An arginine in one of the target's helices is the first thing to notice at this site: it lies where two of the binder's hypervariable loops come down, and its positive charge affects what can sit beside it. The target is an antibiotic biosynthesis monooxygenase from Flavobacteriales, and the binder is a nanobody. Nothing here was measured: the structures and every effect on binding are computational predictions.

Target sequence: MKTRFNMGILRIVRMEFEEQSVASFDVLFQEIHERIQAFDGCERVMVLTSTSQANQRTTMSWWKDEASLNAYRKSEFFGAVWPRTKALFSKDPIAWSMDWSSEIVRPI

Starting nanobody: QVQLVESGGGLVQAGGSLRLSCAASGFTSRILVGAWYRQAPGKEREWVAAISGSSDYTKYADSVKGRFTISRDNAKNTVYLQMNSLKPEDTAVYYCYVLYDKVYWGQGTQVTVSA

Modelled complex:
Amino acid sequence: MKTRFNMGILRIVRMEFEEQSVASFDVLFQEIHERIQAFDGCERVMVLTSTSQANQRTTMSWWKDEASLNAYRKSEFFGAVWPRTKALFSKDPIAWSMDWSSEIVRPI
Amino acid sequence: QVQLVESGGGLVQAGGSLRLSCAASGFTSRILVGAWYRQAPGKEREWVAAISGSSDYTKYADSVKGRFTISRDNAKNTVYLQMNSLKPEDTAVYYCYVLYDKVYWGQGTQVTVSA
């Protein structure tokens, strides 16, 4: 049994898109999703769609530590792609990072 | 300067096919997304299909799945929309959309599907 106070970093980014551009983000993210997940120190990446706001997307990414997340955010890959996605947003995105931990895991 | 030129529109009977092309010029690096939108008279412009900068990832509106195929040719900097099994409700002006350093729109090409 593992007990650990901090399992790593969870990065959350909530984005709201121009209606005409949200499908473009969806295909772009499928391409970049694999690249992010393959980046050193990235453990998992998810994209979530709001059940009530069709033009909103939230990404969740799990990182070994803050250094790994920062290395990704400073990478050539990040710089080549993410600044150009700004053209798709209807509002500035909101992002934050958290330490996360697991208290109880129930087998399914 | 990036320019998008659509072609391949026209008049076709229901059940027929058309292939739209969108030739992009004036860019020096890979586009991030190619897409097609359409606008029927009296309606809002709606998304039809999108393709990522590689050819691996596509997405389609439900109304066109199984009938339309988006593709691109990197050597020609061209995005295509193959439209099969056309229906009168597919009648619209079709617009090319490209995300490069910003969003670019084509001028549109008319597709008319008669009963």
């Amino acid at each position: 049994m593992k007990t650990r106070f901090n399992m790593g970093i969870l990065r959350i980014v909530r984005m709201e898109f121009e209606e005409q551009s949200v499908a473009s983000f969806d295909v772009l993210f499928q391409e970049i999703h694999e690249r992010i997940q393959a980046f050193d120190g990235c453990e998992r990446v998810m994209v979530l769609t709001s059940t009530s706001q069709a033009n909103q997307r939230t990404t969740m990414s799990w990182w070994k530590d803050e250094a790994s997340l920062n290395a990704y955010r400073k990478s050539e890959f990040f710089g080549a792609v993410w600044p150009r996605t700004k053209a798709l947003f209807s509002k500035d995105p909101i992002a934050w990072s958290m330490d996360w931990s697991s208290e109880i895991v129930r087998p399914i | 300067q990036v320019q998008l030129v659509e072609s391949g529109g026209g008049l076709v009977q229901a059940g027929g096919s058309l292939r739209l092309s969108c030739a992009a010029s004036g860019f020096t690096s890979r586009i991030l997304v190619g897409a097609w939108y359409r606008q029927a008279p009296g309606k809002e412009r709606e998304w039809v299909a999108a393709i990522s900068g590689s050819s691996d990832y596509t997405k389609y509106a439900d109304s066109v799945k199984g009938r339309f195929t988006i593709s691109r040719d990197n050597a020609k900097n061209t995005v295509y929309l193959q439209m099969n099994s056309l229906k009168p409700e597919d009648t619209a002006v079709y617009y090319c959309y490209v995300l490069y350093d910003k969003v670019y729109w084509g001028q549109g090409t008319q597709v008319t599907v008669s009963a």

Numbering runs sequentially along each chain, not by an antibody scheme. The arginine is the target's Arg84. In the starting model the binder's Leu32 packed against it, and the backbones of Arg30 and Tyr100 hydrogen-bonded to it. Across the site, the binder's second loop faced the target's Glu31, Val33 sat among Ser24, Val27 and Leu28, and Lys59 formed a salt bridge with Asp26. This design was the first parent.

The first candidate carried two mutations, Val33 to Thr and Ser52 to Arg, and its interface with the target was predicted to be far less stable. The parent stayed. Val33, in the first loop, had packed on the target's Ser24, Val27 and Leu28; Ser52, in the second, had packed on Val27 and Glu31 and hydrogen-bonded to Glu31. The model no longer placed the binder reliably. Arginine's charge should suit Glu31, so its bulk, or threonine's polarity among nonpolar neighbors, may be to blame; the pair cannot be separated.

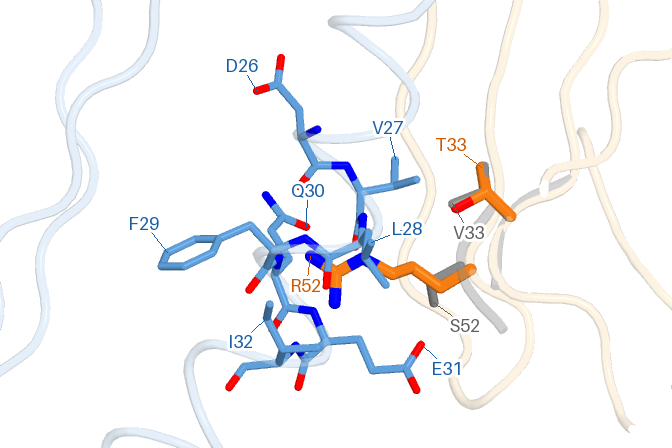
Ser52 to Arg and Val33 to Thr, laid onto the earlier pose, with the old side chains gray, the new ones orange and target residues including Val27, Leu28 and Glu31 blue. The close-ups each come from a single predicted structure, whose polar contacts are dashed; the text follows the consensus of the predictions, so the two can differ.

Swapped into the parent, Tyr57 to Leu was predicted to impair binding to the target, and it was not kept. Tyr57, in the second loop, had packed on the target's Gln30 and Glu31 and hydrogen-bonded to Glu34. Leucine kept the packing but lost the hydrogen bond, probably because it has no polar group to make one. The binder's Val33 also lost its packing on Val27.

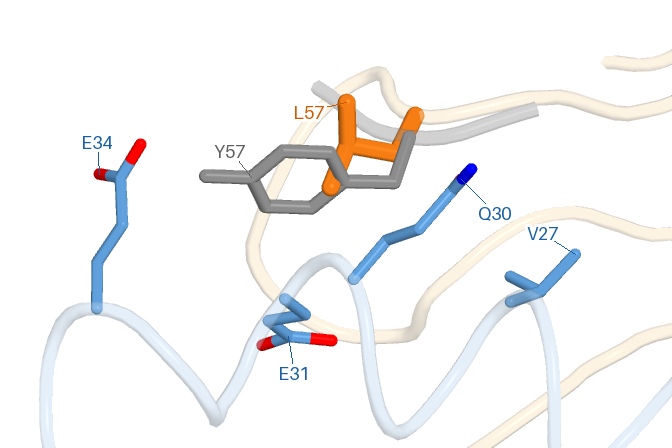
Tyr57 to Leu beside the target's Gln30, Glu31 and Glu34.

With Tyr57 to Arg and Tyr100 to Gln together, the complex was predicted to weaken greatly, and the parent was retained. Tyr57 had its contacts with Gln30, Glu31 and Glu34; Tyr100, in the third loop, offered Arg84 a backbone hydrogen bond. Neither could be placed dependably afterward. Arginine's positive charge should have been welcome near two glutamates, so charge alone does not explain the loss, and the shared result does not show which mutation did the harm.

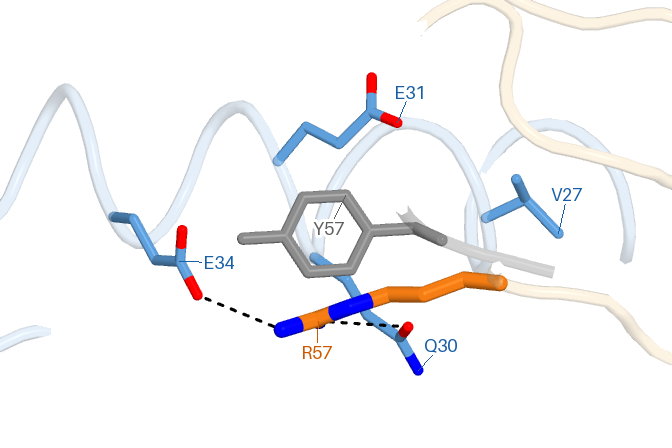
Tyr57 to Arg beside the target's Gln30, Glu31 and Glu34.

Swapping in Tyr57 to Asn was predicted to leave the nanobody a much weaker binder of the target, so the parent did not change. The tyrosine's packing on Gln30 and Glu31 and its bond to Glu34 gave way to an unreliable placement. Asparagine is polar but small and lacks the aromatic ring, which probably leaves too little surface to cover this part of the helix.

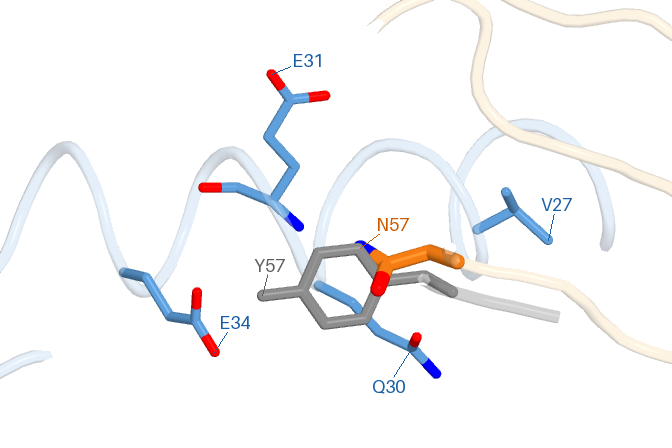
Tyr57 to Asn beside the target's Gln30, Glu31 and Glu34.

A binder with Ser52 to Asp was expected to form its complex far less readily, and the mutation was dropped. Ser52 had hydrogen-bonded to the target's Glu31 while packing on it and on Val27. With aspartate there, the model found no trustworthy arrangement. The likely reason is repulsion, since the mutation sets a negative charge facing another.

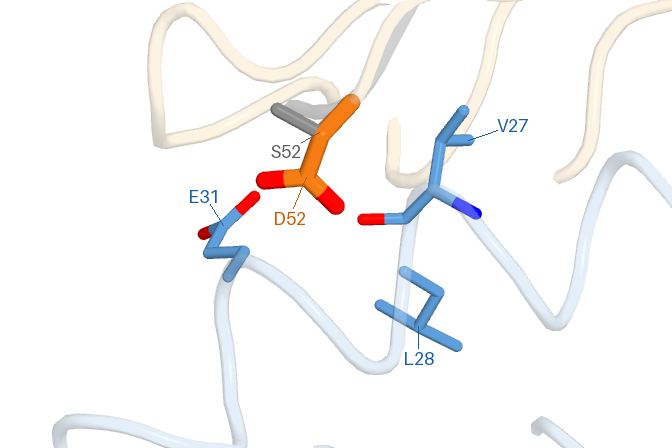
Ser52 to Asp, laid onto the earlier pose, near the target's Val27, Leu28 and Glu31.

The interface after Asp101 to Ser was predicted to be less stable, and the parent stood. Asp101, in the third loop, had only grazed the target's Arg84. Serine made no lasting contact, and the whole binder was modelled in a different pose. Losing a negative charge near an arginine may have contributed, though the changed pose makes a contact-by-contact comparison unsafe.

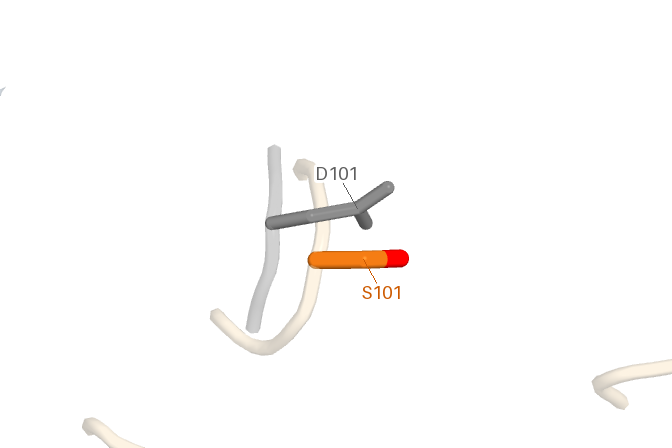
Asp101 to Ser, with the old binder laid onto the new pose and no target residue close enough to be drawn.

Swapped into the parent together, Arg30 to Pro and Leu99 to Trp were predicted to improve binding to the target, and both were carried forward. At position 30, in the first loop, the backbone hydrogen bond to Arg84 survived. At position 99, in the third, leucine had packed only on the target's Leu88; tryptophan packed on Ser24, Leu28, Arg84, Thr85 and Leu88, and its side chain hydrogen-bonded to the backbone of Arg84. That broad aromatic surface plausibly outweighed the lost bond from Tyr57 to Glu34 and the lost packing of Val33 and Ser52 on Val27. The proline's share is unknown.

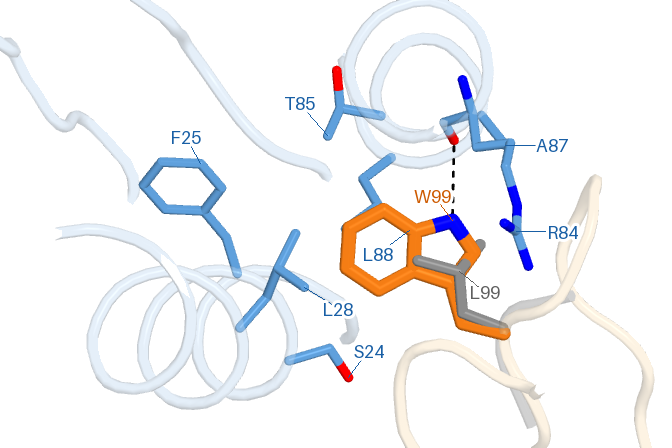
Leu99 to Trp among the target's Ser24, Leu28, Arg84, Thr85 and Leu88.

Owing to Asp101 to Trp, the complex was predicted to weaken greatly, and the new parent was left alone. Asp101 had lightly touched the target's Arg84 and Ala87. No placement with tryptophan was dependable. The mutation removes a negative charge near Arg84 and adds a great deal of bulk, and either could plausibly be the cause.

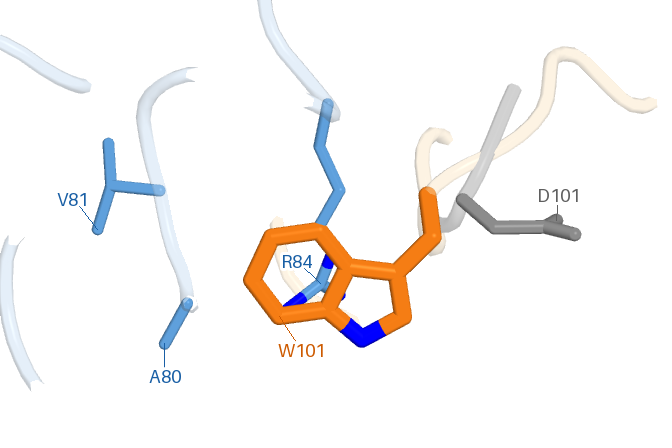
Asp101 to Trp, laid onto the earlier pose, near the target's Ala80, Val81 and Arg84.

Swapping in Val33 to Ile was predicted to leave a much weaker binder, and the parent kept its valine. Valine had packed on the target's Ser24 and Leu28; isoleucine packed on both and on Val27 as well. The contacts therefore do not explain the result. Isoleucine is slightly larger, so crowding is possible, but the model does not show it.

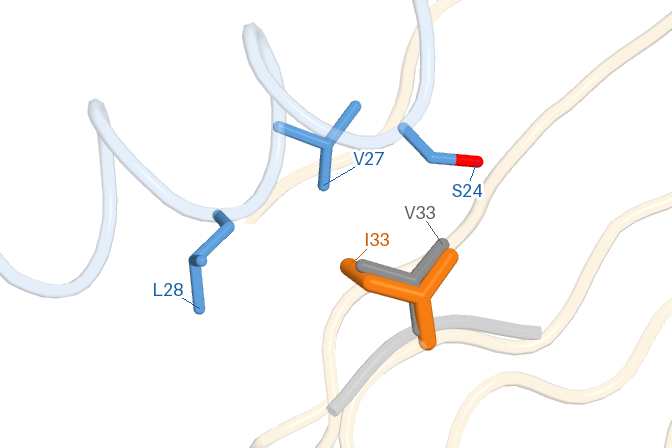
Val33 to Ile against the target's Ser24, Val27 and Leu28.

With Tyr100 to His and Asp101 to Glu, the complex was expected to form far less readily, and neither was adopted. Both positions touched Arg84 only lightly afterward, and the backbone hydrogen bond from Tyr100 was gone, as were the one from Pro30 to Arg84 and the packing of Leu32 on the target's Leu28. Glutamate keeps aspartate's charge, so charge at 101 is an unlikely cause; beyond that, the two mutations cannot be told apart.

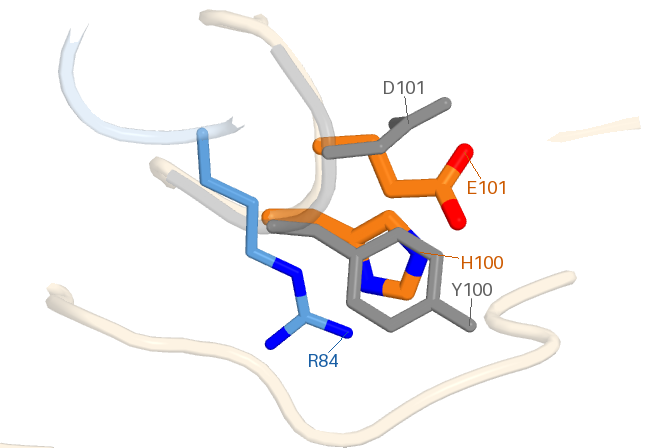
Asp101 to Glu and Tyr100 to His beside the target's Arg84.

The interface after Ser52 to His was predicted to be far less stable, and the parent was unchanged. Serine had packed on and hydrogen-bonded to the target's Glu31, and histidine could not be placed with confidence. Histidine can also form hydrogen bonds, so its larger size is the more likely difficulty.

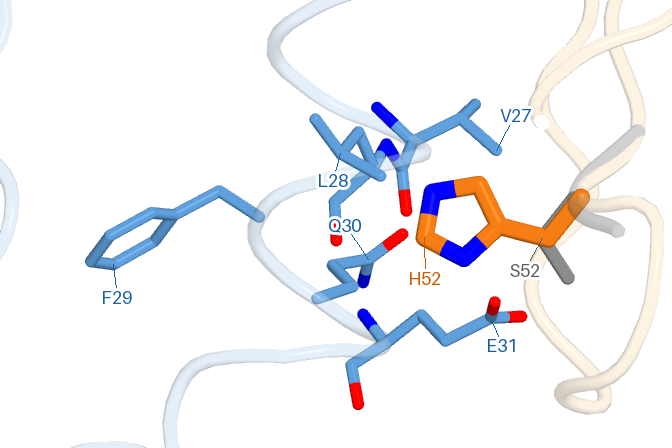
Ser52 to His, laid onto the earlier pose, near the target's Val27, Leu28 and Glu31.

Swapped into the parent, Gly53 to Pro was predicted to strengthen binding to the target, and it was carried forward. Gly53, in the second loop, had just brushed the target's Glu31; proline packed on both Leu28 and Glu31. Its added nonpolar surface probably helped beside the leucine. Elsewhere the changes were mixed: Val33 exchanged Leu28 for Val27, Tyr97 gained packing on Ser21, and Pro30 lost its bond to Arg84.

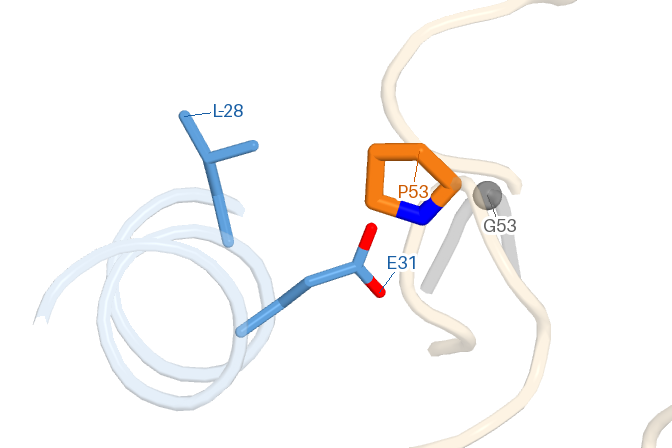
Gly53 to Pro beside the target's Leu28 and Glu31.

With Asp56 to Tyr and Trp99 to Tyr together, the complex was predicted to weaken, and the parent remained. Asp56, in the second loop, had barely met the target's Glu31, and its replacement made no steady contact. Tyr99 hydrogen-bonded to the backbones of Arg84 and Thr85 and packed on Arg84, Ala87 and Leu88, but no longer on Ser24 or Leu28. Tyrosine's smaller ring system may cover too little, although Asp56 to Tyr could share the blame.

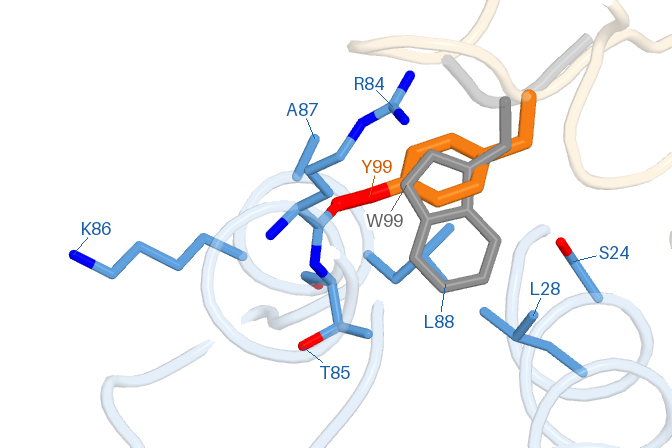
Trp99 to Tyr among the target's Ser24, Leu28, Arg84, Thr85 and Leu88.

Swapping in Tyr100 to Ser and Lys102 to Leu was predicted to leave the nanobody a stronger binder, and both joined the parent. The direct contacts hardly moved: position 100 still skimmed the target's Arg84, and position 102, also in the third loop, still skimmed Ala87. Pro30 regained its backbone hydrogen bond to Arg84. Removing lysine's positive charge from the arginine's neighborhood may have helped, but the contacts give little support, and the pair was not split.

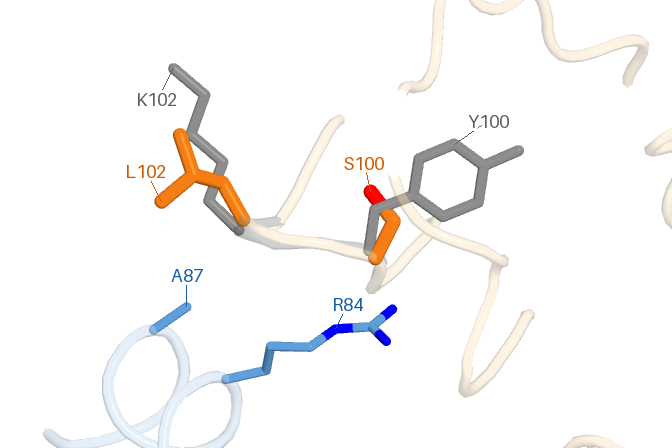
Tyr100 to Ser and Lys102 to Leu near the target's Arg84 and Ala87.

A binder with Ser54 to Gly and Tyr97 to Lys was expected to form its complex far less readily, and the parent held. Ser54, in the second loop, kept its backbone hydrogen bond to the target's Glu31 but lost the one from its side chain. Tyr97, in the third, had packed on and hydrogen-bonded to Ser21 and Ser24; lysine hydrogen-bonded only to the backbone of Gln20. Losing the aromatic packing is a plausible cause, with the glycine's part unresolved.

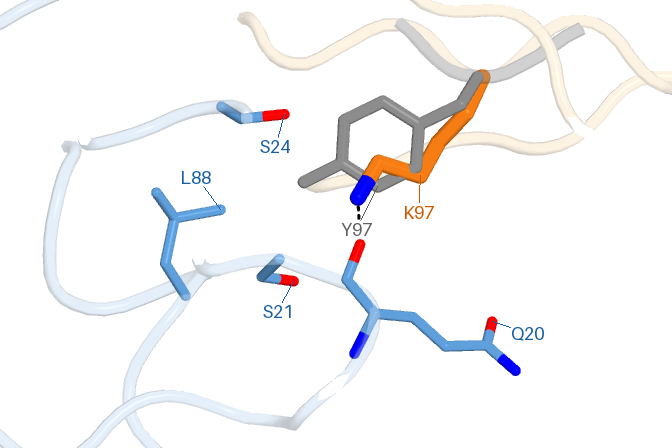
Tyr97 to Lys near the target's Gln20, Ser21 and Ser24.

The interface after Trp99 to Thr was predicted to be far less stable, and tryptophan stayed in the parent. Threonine packed only on the target's Leu88, giving up Ser24, Leu28, Arg84, Thr85 and the hydrogen bond to the Arg84 backbone. Its small side chain probably cannot span the area. Pro30 and Tyr97 lost contacts too.

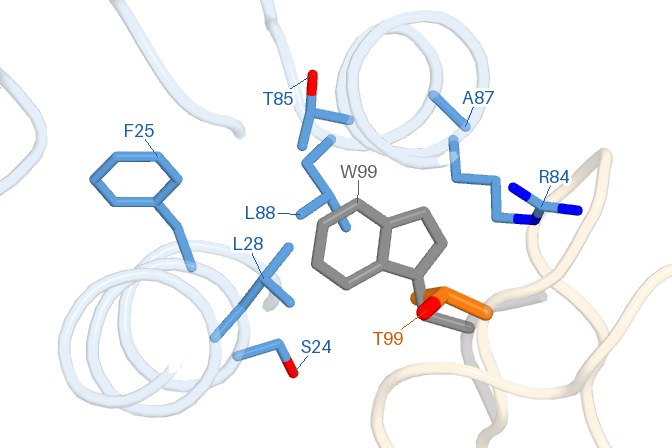
Trp99 to Thr among the target's Ser24, Leu28, Arg84, Thr85 and Leu88.

Swapped into the parent, Pro53 to Gly with Leu102 to Lys was predicted to impair binding severely, and neither was kept. Glycine returned to grazing the target's Glu31 and lost Leu28, while position 102 still brushed Ala87. Val33 also lost Val27. Less nonpolar cover at 53 and a restored positive charge at 102 are both reasonable suspects.

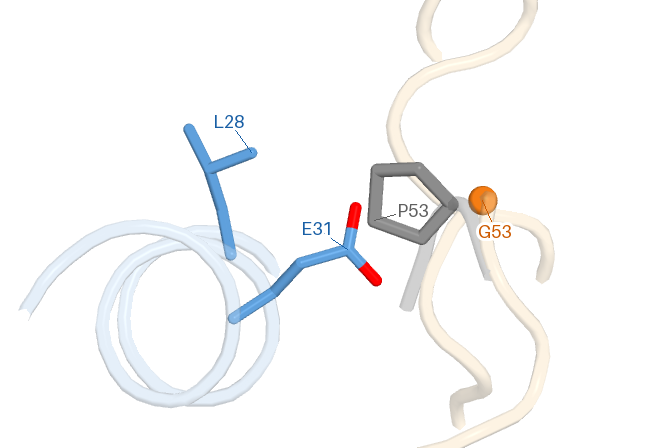
Pro53 to Gly beside the target's Leu28 and Glu31.

Owing to Ser54 to Ala and Tyr97 to Leu, the complex was predicted to weaken greatly, and the parent was kept. Ala54 retained only the backbone hydrogen bond to the target's Glu31. Leu97 lightly touched Ser24, where tyrosine had packed on and bonded to both Ser21 and Ser24, and the pose shifted. Leucine cannot hydrogen-bond to those serines, a likely part of the loss.

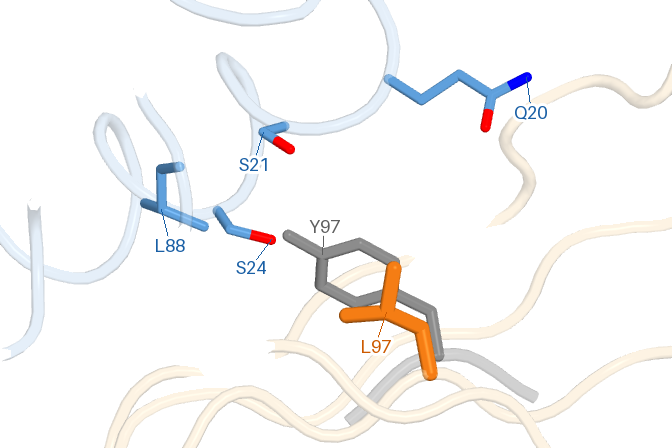
Tyr97 to Leu near the target's Gln20, Ser21 and Ser24.

Swapping in Leu32 to Met and Trp99 to Asn was predicted to leave a much weaker binder, so the parent was not replaced. Met32 still packed on the target's Arg84. Asn99 kept a hydrogen bond to the Arg84 backbone but packed only on Leu88. Tyr57 regained its bond to Glu34, evidently without enough benefit to compensate. The lost aromatic surface at 99 is the likelier reason, though methionine was not tested alone.

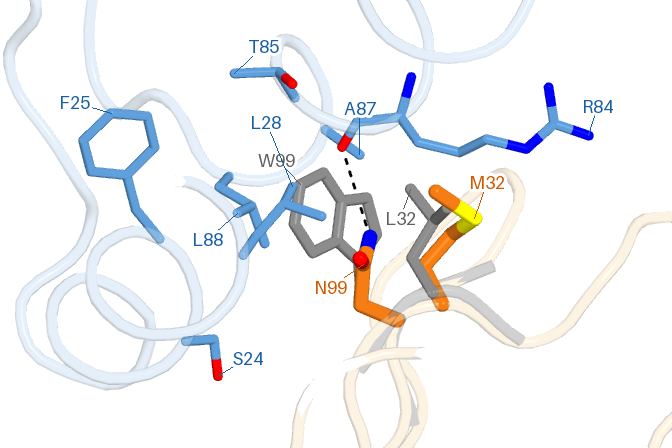
Trp99 to Asn and Leu32 to Met among the target's Ser24, Leu28, Arg84, Thr85 and Leu88.

The best design overall was therefore the parent carrying Arg30 to Pro, Gly53 to Pro, Leu99 to Trp, Tyr100 to Ser and Lys102 to Leu. It was predicted to bind far better than the starting nanobody, with a confidently modelled interface.

Final nanobody: QVQLVESGGGLVQAGGSLRLSCAASGFTSPILVGAWYRQAPGKEREWVAAISPSSDYTKYADSVKGRFTISRDNAKNTVYLQMNSLKPEDTAVYYCYVWSDLVYWGQGTQVTVSA

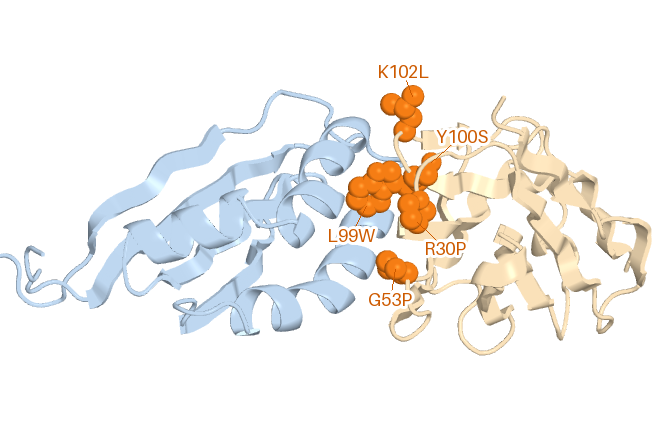
The whole final complex, with the target pale blue, the binder pale orange and the side chains that differ from the start shown as orange spheres.

For this target, the predictions favor a large aromatic side chain at binder position 99, where tryptophan spans Ser24, Leu28, Arg84, Thr85 and Leu88. Threonine alone fared far worse there; tyrosine and asparagine also lost ground, but in company with other mutations. Position 57 favors tyrosine over leucine or asparagine, and probably over arginine. Position 97 appears to want tyrosine, which can both pack on and hydrogen-bond to Ser21 and Ser24, although both replacements arrived with a change at Ser54.

Facing Glu31, position 52 should stay small and uncharged: aspartate and histidine each failed in prediction, and arginine did so alongside another mutation. Proline is favored at 53, where it reaches Leu28. Valine is favored at 33, since even isoleucine was predicted to be costly. Near Arg84, keep Asp101, avoiding serine and tryptophan; glutamate there remains unresolved. Leucine at 102 looks preferable to lysine, but only from paired mutations, and the value of Pro30 and Ser100 is likewise unproven. Lys59, with its salt bridge to Asp26, and Tyr37, Trp47 and Ala50 were never varied, so keeping them is the cautious choice.